# Reading an Interface: A Nanobody on a Helical Face of ACE2

## The Starting Design and How It Sat

The target was a putative angiotensin-converting enzyme 2 (ACE2) from Pentapetalae; the sequence used may be one domain of it. ACE2 is best known as the cell-surface receptor for the SARS-CoV-2 spike protein.

Target sequence: MGEPSSSSSSSSASYIHMVQHLIEKCLIFHMTKEECMEALSKHANIKPVITSTVWKELEKENKEFFEAYAKSKSKDERMSEEETNQMLQKIISDSSKGSTND

The binder was a nanobody of 116 residues, numbered sequentially along its chain.

Starting sequence: EVQLQASGGGLVQAGGSLRLSCAASRSDIIVISMGWYRQAPGKQRELVASISYGGTTNYPDSVKGRFAISRDNAENTVYLQMNSLKPEDTAVYYCNTKALFYGEFWGQGTQVTVSS

Every structure and every binding effect described here was computed, not observed in an experiment.

In the starting model, three binder loops met a mostly helical surface. From CDR1, Asp28 formed a salt bridge with target Lys25 and also a backbone hydrogen bond to it, while Arg26 sat near the same lysine with like charge. Ile29 lay against target Glu24. Ile30 made a backbone hydrogen bond to Glu24 and nestled among target Leu27, Ile28 and Phe65, and Ile32 touched target Asn62 and Phe65. From CDR2, Tyr53 rested on target Phe65. From CDR3, Leu100 met target Asn62, Phe101 covered target Gln20, Glu24 and Leu58, and Tyr102 hydrogen-bonded to target His21 and Glu24.

Each candidate below carried two substitutions and was compared with the parent sequence, meaning the best design up to that point.

## CDR1 and CDR3 Against the Helices

The first candidate was Ile32Ser + Leu100Val. Its predicted affinity was lower, so the parent sequence stayed as it was. Ser32 kept only slight contact with target Asn62 and Phe65, where Ile32 had been well seated. Val100 still met Asn62 and now reached Phe65 too. Elsewhere, Asp28 lost its salt bridge and hydrogen bond to target Lys25. A likely reason is that a small polar serine was a poor substitute for isoleucine beside an aromatic ring, though the pair was not separated.

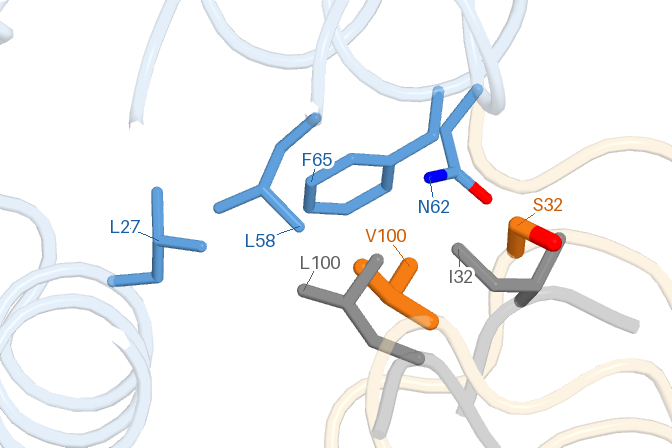
Ile32Ser + Leu100Val, with the old side chains in gray, the new ones in orange, and target residues Leu27, Leu58, Asn62 and Phe65 in blue. Each close-up shows one of several predicted models, with close polar atoms joined by dashes; the description keeps to bonds found in a majority of the models.

Next came Ile29Val + Tyr102Arg. This pair was predicted to destabilize the complex, and neither substitution was kept. Val29 made only marginal contact with target Glu24 and Ile28. Arg102 exchanged the tyrosine's hydrogen bonds to target His21 and Glu24 for a salt bridge with Glu24. On paper that is a strong interaction, yet it did not rescue the candidate, and the contacts do not show which change cost more.

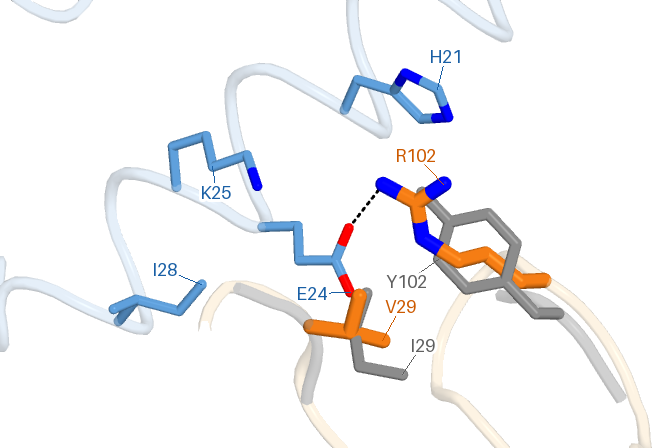
Ile29Val + Tyr102Arg, shown with target residues His21, Glu24, Lys25 and Ile28.

The third candidate, Leu100Tyr + Phe101Asp, changed two neighbors in CDR3. Predicted affinity was much lower, and the parent sequence was retained. The model no longer placed the binder reliably, so there were no new contacts to interpret. What had been at stake was Leu100 against target Asn62 and Phe101 across Gln20, Glu24 and Leu58. Asp101 would have brought a negative charge toward Glu24, also negative, which probably hurt.

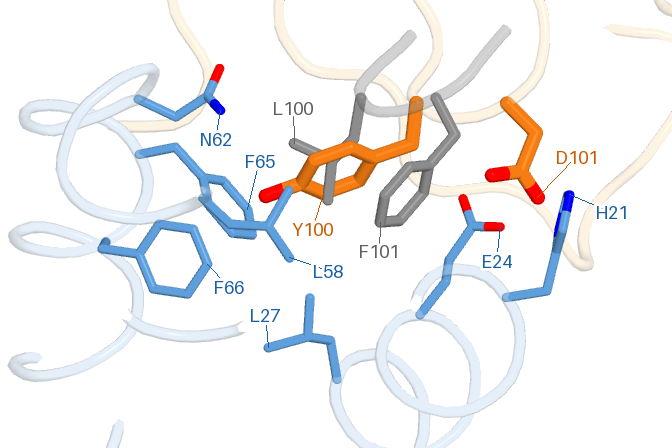
Leu100Tyr + Phe101Asp laid onto the earlier design's pose, near target residues His21, Glu24, Leu27, Leu58, Asn62, Phe65 and Phe66.

Ser52Gly + Leu100Asp followed. It was predicted to destabilize the complex severely and was set aside. Ser52, in CDR2, had no steady contact with the target, whereas Leu100 had packed against target Asn62. Again no dependable placement emerged. The likelier culprit is Asp100, which put a charge where a greasy side chain had been, but the glycine was never tested apart from it.

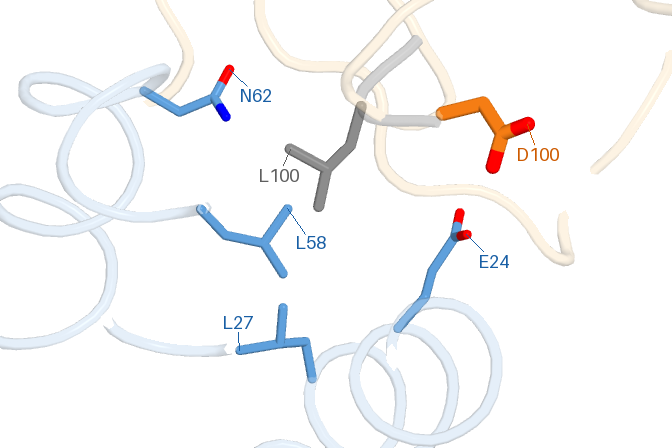
Leu100Asp, shown with target residues Glu24, Leu27, Leu58 and Asn62.

Asp28Gly + Phe101Trp was tried on the same parent sequence. The result was a steep drop in predicted affinity, and both residues reverted. Gly28 has no side chain to offer target Lys25, so the salt bridge could not form. Trp101 was a larger aromatic in place of the phenylalanine that had covered Gln20, Glu24 and Leu58. With the binding pose itself in doubt, the missing charge is a plausible cause, but the tryptophan may have contributed.

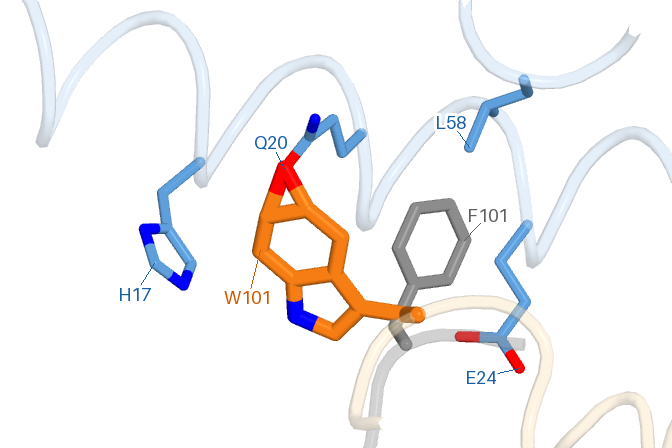
Phe101Trp, shown with target residues His17, Gln20, Glu24 and Leu58.

## CDR2 and Its Neighboring Loops

Ser52Thr + Tyr102His paired a CDR2 position with the tip of CDR3. Predicted affinity was higher, and both substitutions entered the parent sequence. Thr52 gained a hydrogen bond to target Glu64 and packed against it, where Ser52 had made no lasting contact. His102 kept a hydrogen bond to target Glu24 but gave up the tyrosine's contacts with His21. The new CDR2 contact probably helped, although the gain belongs to the pair.

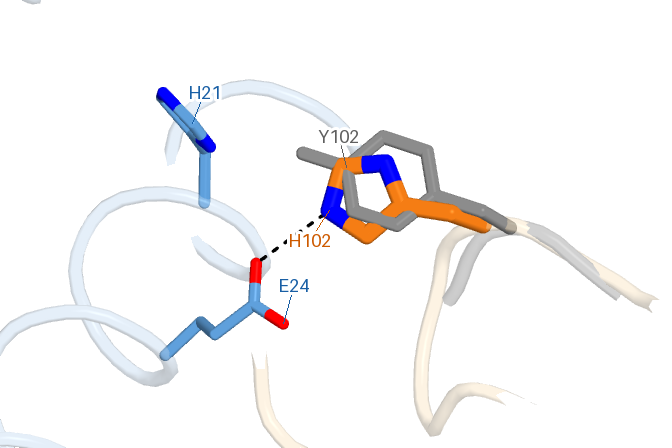
Tyr102His, shown with target residues His21 and Glu24.

With Thr52 and His102 in place, the next candidate was Ile29Gly + Tyr53Phe. It was predicted to destabilize the complex strongly, and the parent sequence did not change. Phe53 differs from tyrosine only by a missing hydroxyl, and it still rested on target Phe65 and Ala68. Gly29 had just a faint contact with Glu24. His102 also lost its hydrogen bond to Glu24. These modest shifts do not fully explain so large a drop.

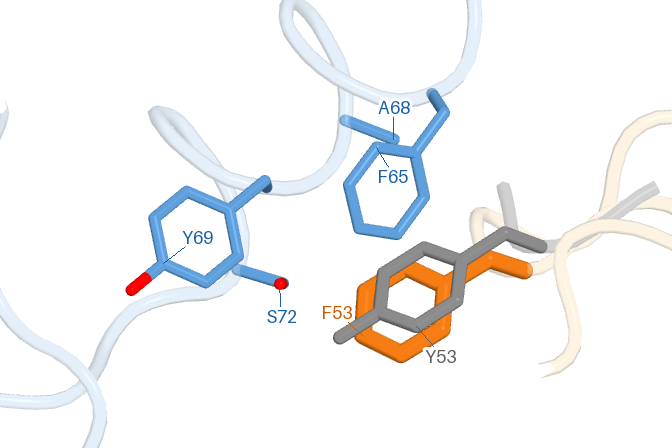
Tyr53Phe, shown with target residues Phe65, Ala68, Tyr69 and Ser72.

Ile30Val + Phe101Leu trimmed two hydrophobic side chains. This candidate was predicted to stabilize the complex, and both substitutions were carried forward. Val30 preserved the backbone hydrogen bond to target Glu24 and its packing on Glu24, Leu27 and Phe65, letting go of Ile28. Leu101 held on to Gln20 and Glu24, exchanging Leu58 for His21. Both positions stayed nonpolar, which suits these surroundings, but the contacts do not say why smaller was better.

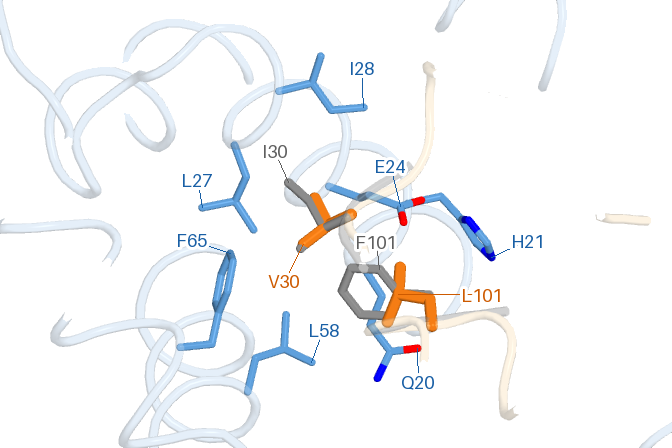
Ile30Val + Phe101Leu, shown with target residues Gln20, His21, Glu24, Leu27, Ile28, Leu58 and Phe65.

Ile29Tyr + Gly54Ile went the other way, adding bulk in CDR1 and CDR2. Predicted affinity fell sharply, and the parent sequence was kept. Before the change, Ile29 had only brushed target Glu24 and Ile28, and Gly54 had lain just within reach of Ala68. Afterward, the model gave no trustworthy arrangement. Crowding is a reasonable inference, since both new side chains were larger, but either could have been responsible.

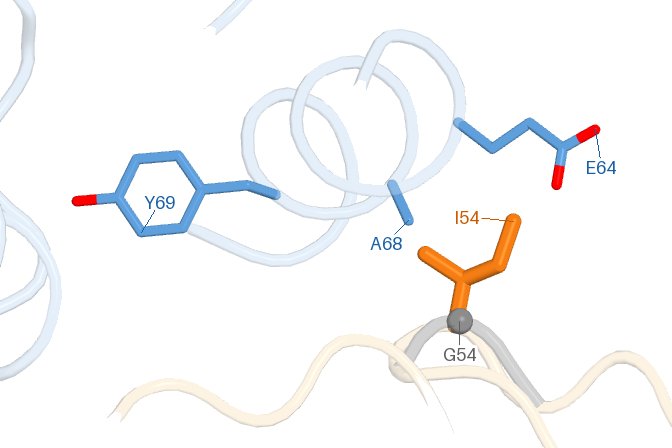
Gly54Ile laid onto the earlier design's pose, near target residues Glu64, Ala68 and Tyr69.

The candidate Tyr53Arg + Leu101Ile had lower predicted affinity, and the parent sequence held. Arg53 still touched target Phe65 but lost Ala68, while Ile101 kept Gln20, His21 and Glu24 and added Leu58. Because Ile101 lost no contacts, the weaker spot was perhaps Arg53, a charged chain replacing an aromatic one beside nonpolar residues.

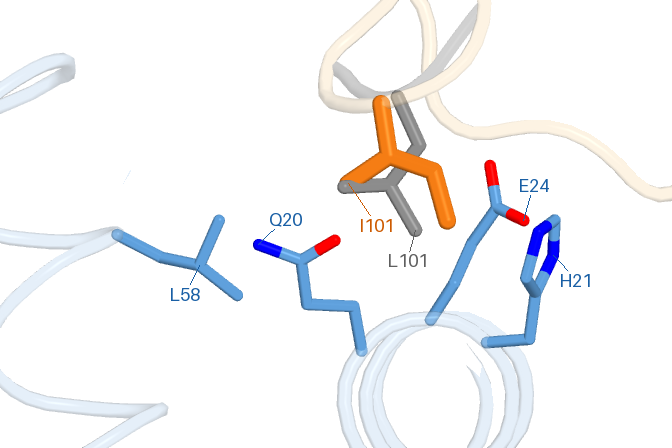
Leu101Ile, shown with target residues Gln20, His21, Glu24 and Leu58.

## Loop Flanks and the Hydrophobic Center

Ser33Glu + Ala99Ser altered two positions that did not touch the target. Predicted affinity was higher, and both substitutions joined the parent sequence. Neither Glu33 nor Ser99 made steady contact with the target, just like the residues they replaced. The contacts therefore offer no explanation; an indirect effect on the loops is possible but was not shown.

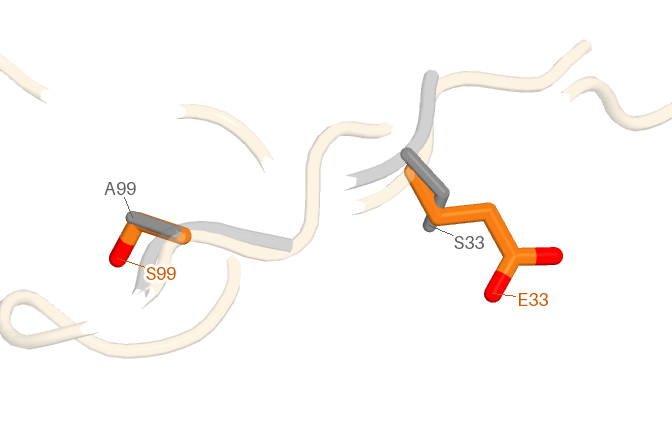
Ser33Glu + Ala99Ser, with no target residue close enough to be drawn.

Asp28Ser + Leu100Ile was built on that updated parent sequence. It was predicted to destabilize the complex greatly, and neither change was adopted. Ser28 is uncharged and so could not replace the salt bridge to target Lys25. Ile100 was a close relative of the leucine that had met Asn62. No reliable pose remained to compare; losing the negative charge is the simpler explanation, though not an isolated one.

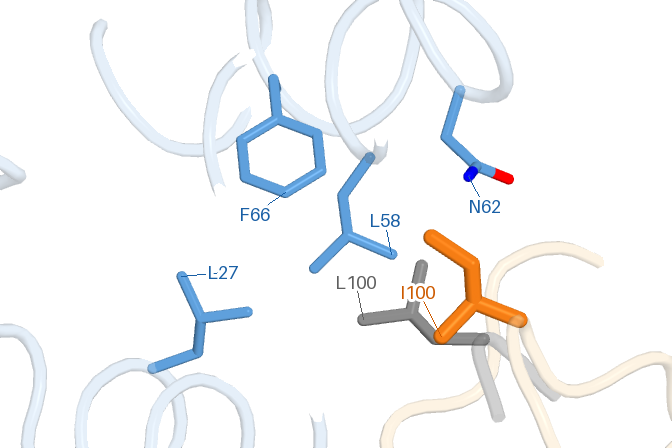
Leu100Ile laid onto the earlier design's pose, near target residues Leu27, Leu58, Asn62 and Phe66.

Val30Leu + Tyr53Leu placed leucine at two central positions. Predicted affinity was far lower, and the parent sequence remained in use. Val30 had been set among target Glu24, Leu27, Ile28 and Phe65, and Tyr53 had covered Phe65, Ala68 and Tyr69. The prediction lost its confident placement. Leu53 removed an aromatic ring from an area with aromatic neighbors, which may have mattered, but Leu30 changed at the same time.

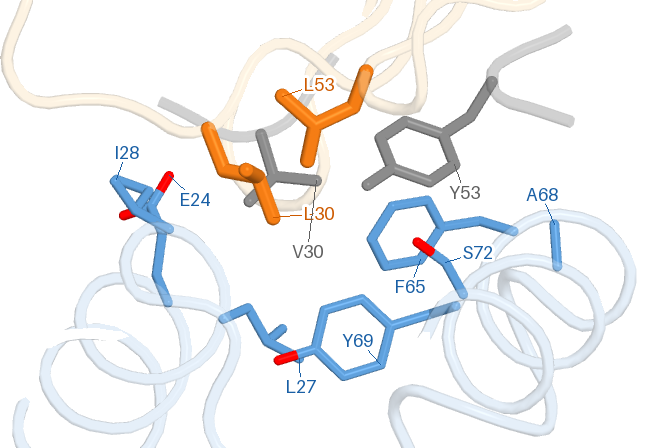
Val30Leu + Tyr53Leu, shown with target residues Glu24, Leu27, Ile28, Phe65, Ala68, Tyr69 and Ser72.

Val30Tyr + Gly54Tyr introduced two large aromatics. The pair was predicted to destabilize the complex strongly and was not kept. Tyr30 retained all of the valine's contacts, including the backbone hydrogen bond to target Glu24. Tyr54 gained packing on Ala68, Tyr69 and Ser72, yet Thr52 lost Glu64 and Tyr53 lost Phe65. The added bulk seems to have come at the expense of neighboring CDR2 contacts.

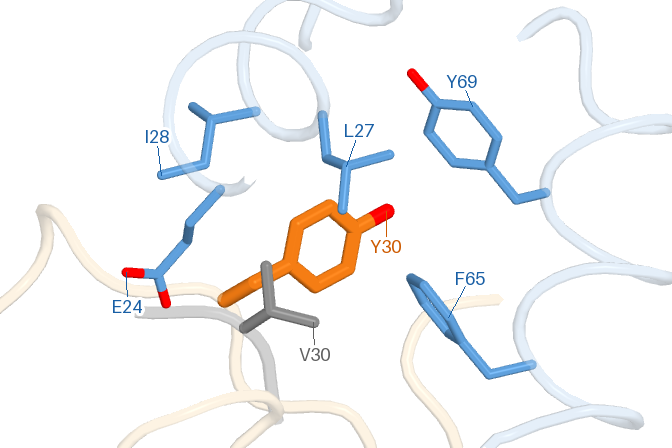
Val30Tyr, shown with target residues Glu24, Leu27, Ile28, Phe65 and Tyr69.

## The Charged Edge Around Glu24 and Lys25

Leu101Phe + His102Arg restored the original residue at 101 and returned arginine to 102. Predicted affinity was lower, so Leu101 and His102 stayed. Phe101 regained target Leu58 but lost His21. Arg102 formed a salt bridge with Glu24 while sitting near Lys25, another positive charge. That repulsion may have offset the attraction.

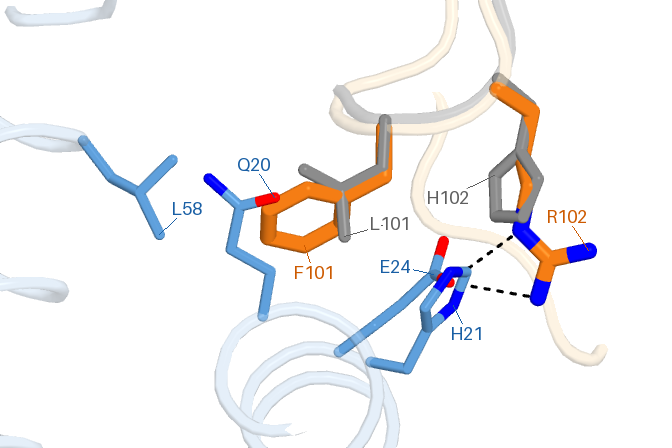
Leu101Phe + His102Arg, shown with target residues Gln20, His21, Glu24 and Leu58.

Asp28Trp + His102Asn was predicted to destabilize the complex, and the parent sequence was unchanged. Trp28 kept the backbone hydrogen bond to target Lys25 and packed on Lys25 and Ile28, but it could not form the salt bridge. Asn102 lost the hydrogen bond to Glu24 and only grazed His21. A new hydrogen bond from binder Thr56 to Glu64 did not make up the difference. Fewer polar and charged links to the helix probably explain the decline.

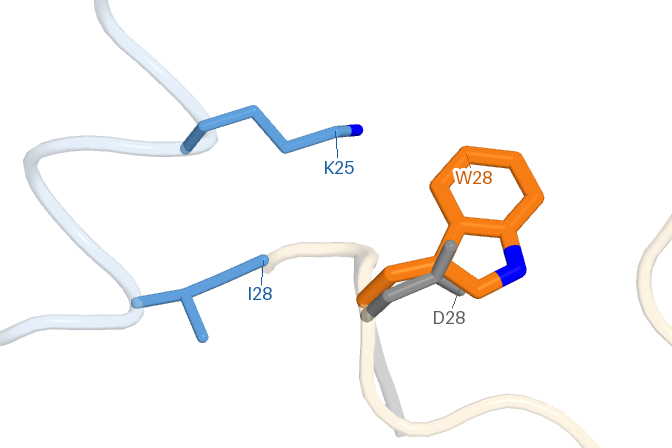
Asp28Trp, shown with target residues Lys25 and Ile28.

The best design overall was thus the parent sequence that had gathered Ser52Thr, Tyr102His, Ile30Val, Phe101Leu, Ser33Glu and Ala99Ser. Its predicted affinity was far higher than that of the starting design, and its modelled interface was confident.

Final sequence: EVQLQASGGGLVQAGGSLRLSCAASRSDIVVIEMGWYRQAPGKQRELVASITYGGTTNYPDSVKGRFAISRDNAENTVYLQMNSLKPEDTAVYYCNTKSLLHGEFWGQGTQVTVSS

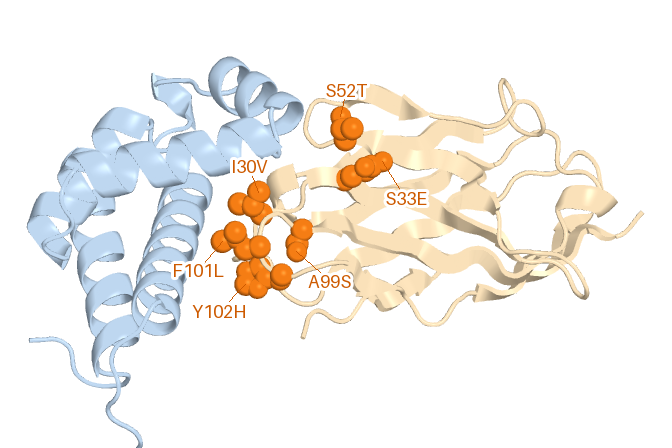
The whole final complex, with the target in pale blue, the binder in pale orange, and side chains that differ from the start as orange spheres.

## What This Target Wants from a Binder

The predictions favor a negative charge at binder position 28, facing target Lys25: glycine, serine and tryptophan all appeared in weaker candidates, though always with a partner. Beside it, position 30 favors a compact nonpolar residue, with valine the best seen, and position 32 a greasy one near Asn62 and Phe65. Ile29 is best left alone, on tentative evidence.

In CDR2, threonine at 52 can engage target Glu64, and tyrosine at 53 suits the patch of Phe65, Ala68 and Tyr69. Phenylalanine, arginine and leucine at 53 all came with losses. Position 54 favors glycine over bulk.

In CDR3, leucine is favored at both 100 and 101; acidic residues there accompanied severe losses. Position 102 favors histidine, which hydrogen-bonds to Glu24. Arginine there gained a salt bridge yet sat in weaker candidates twice.

The main things to avoid are acids near Glu24, extra bulk around positions 29 and 54, and the loss of Asp28. Because substitutions came in pairs, these remain leanings rather than rules, and the benefit of Glu33 and Ser99 remains unexplained.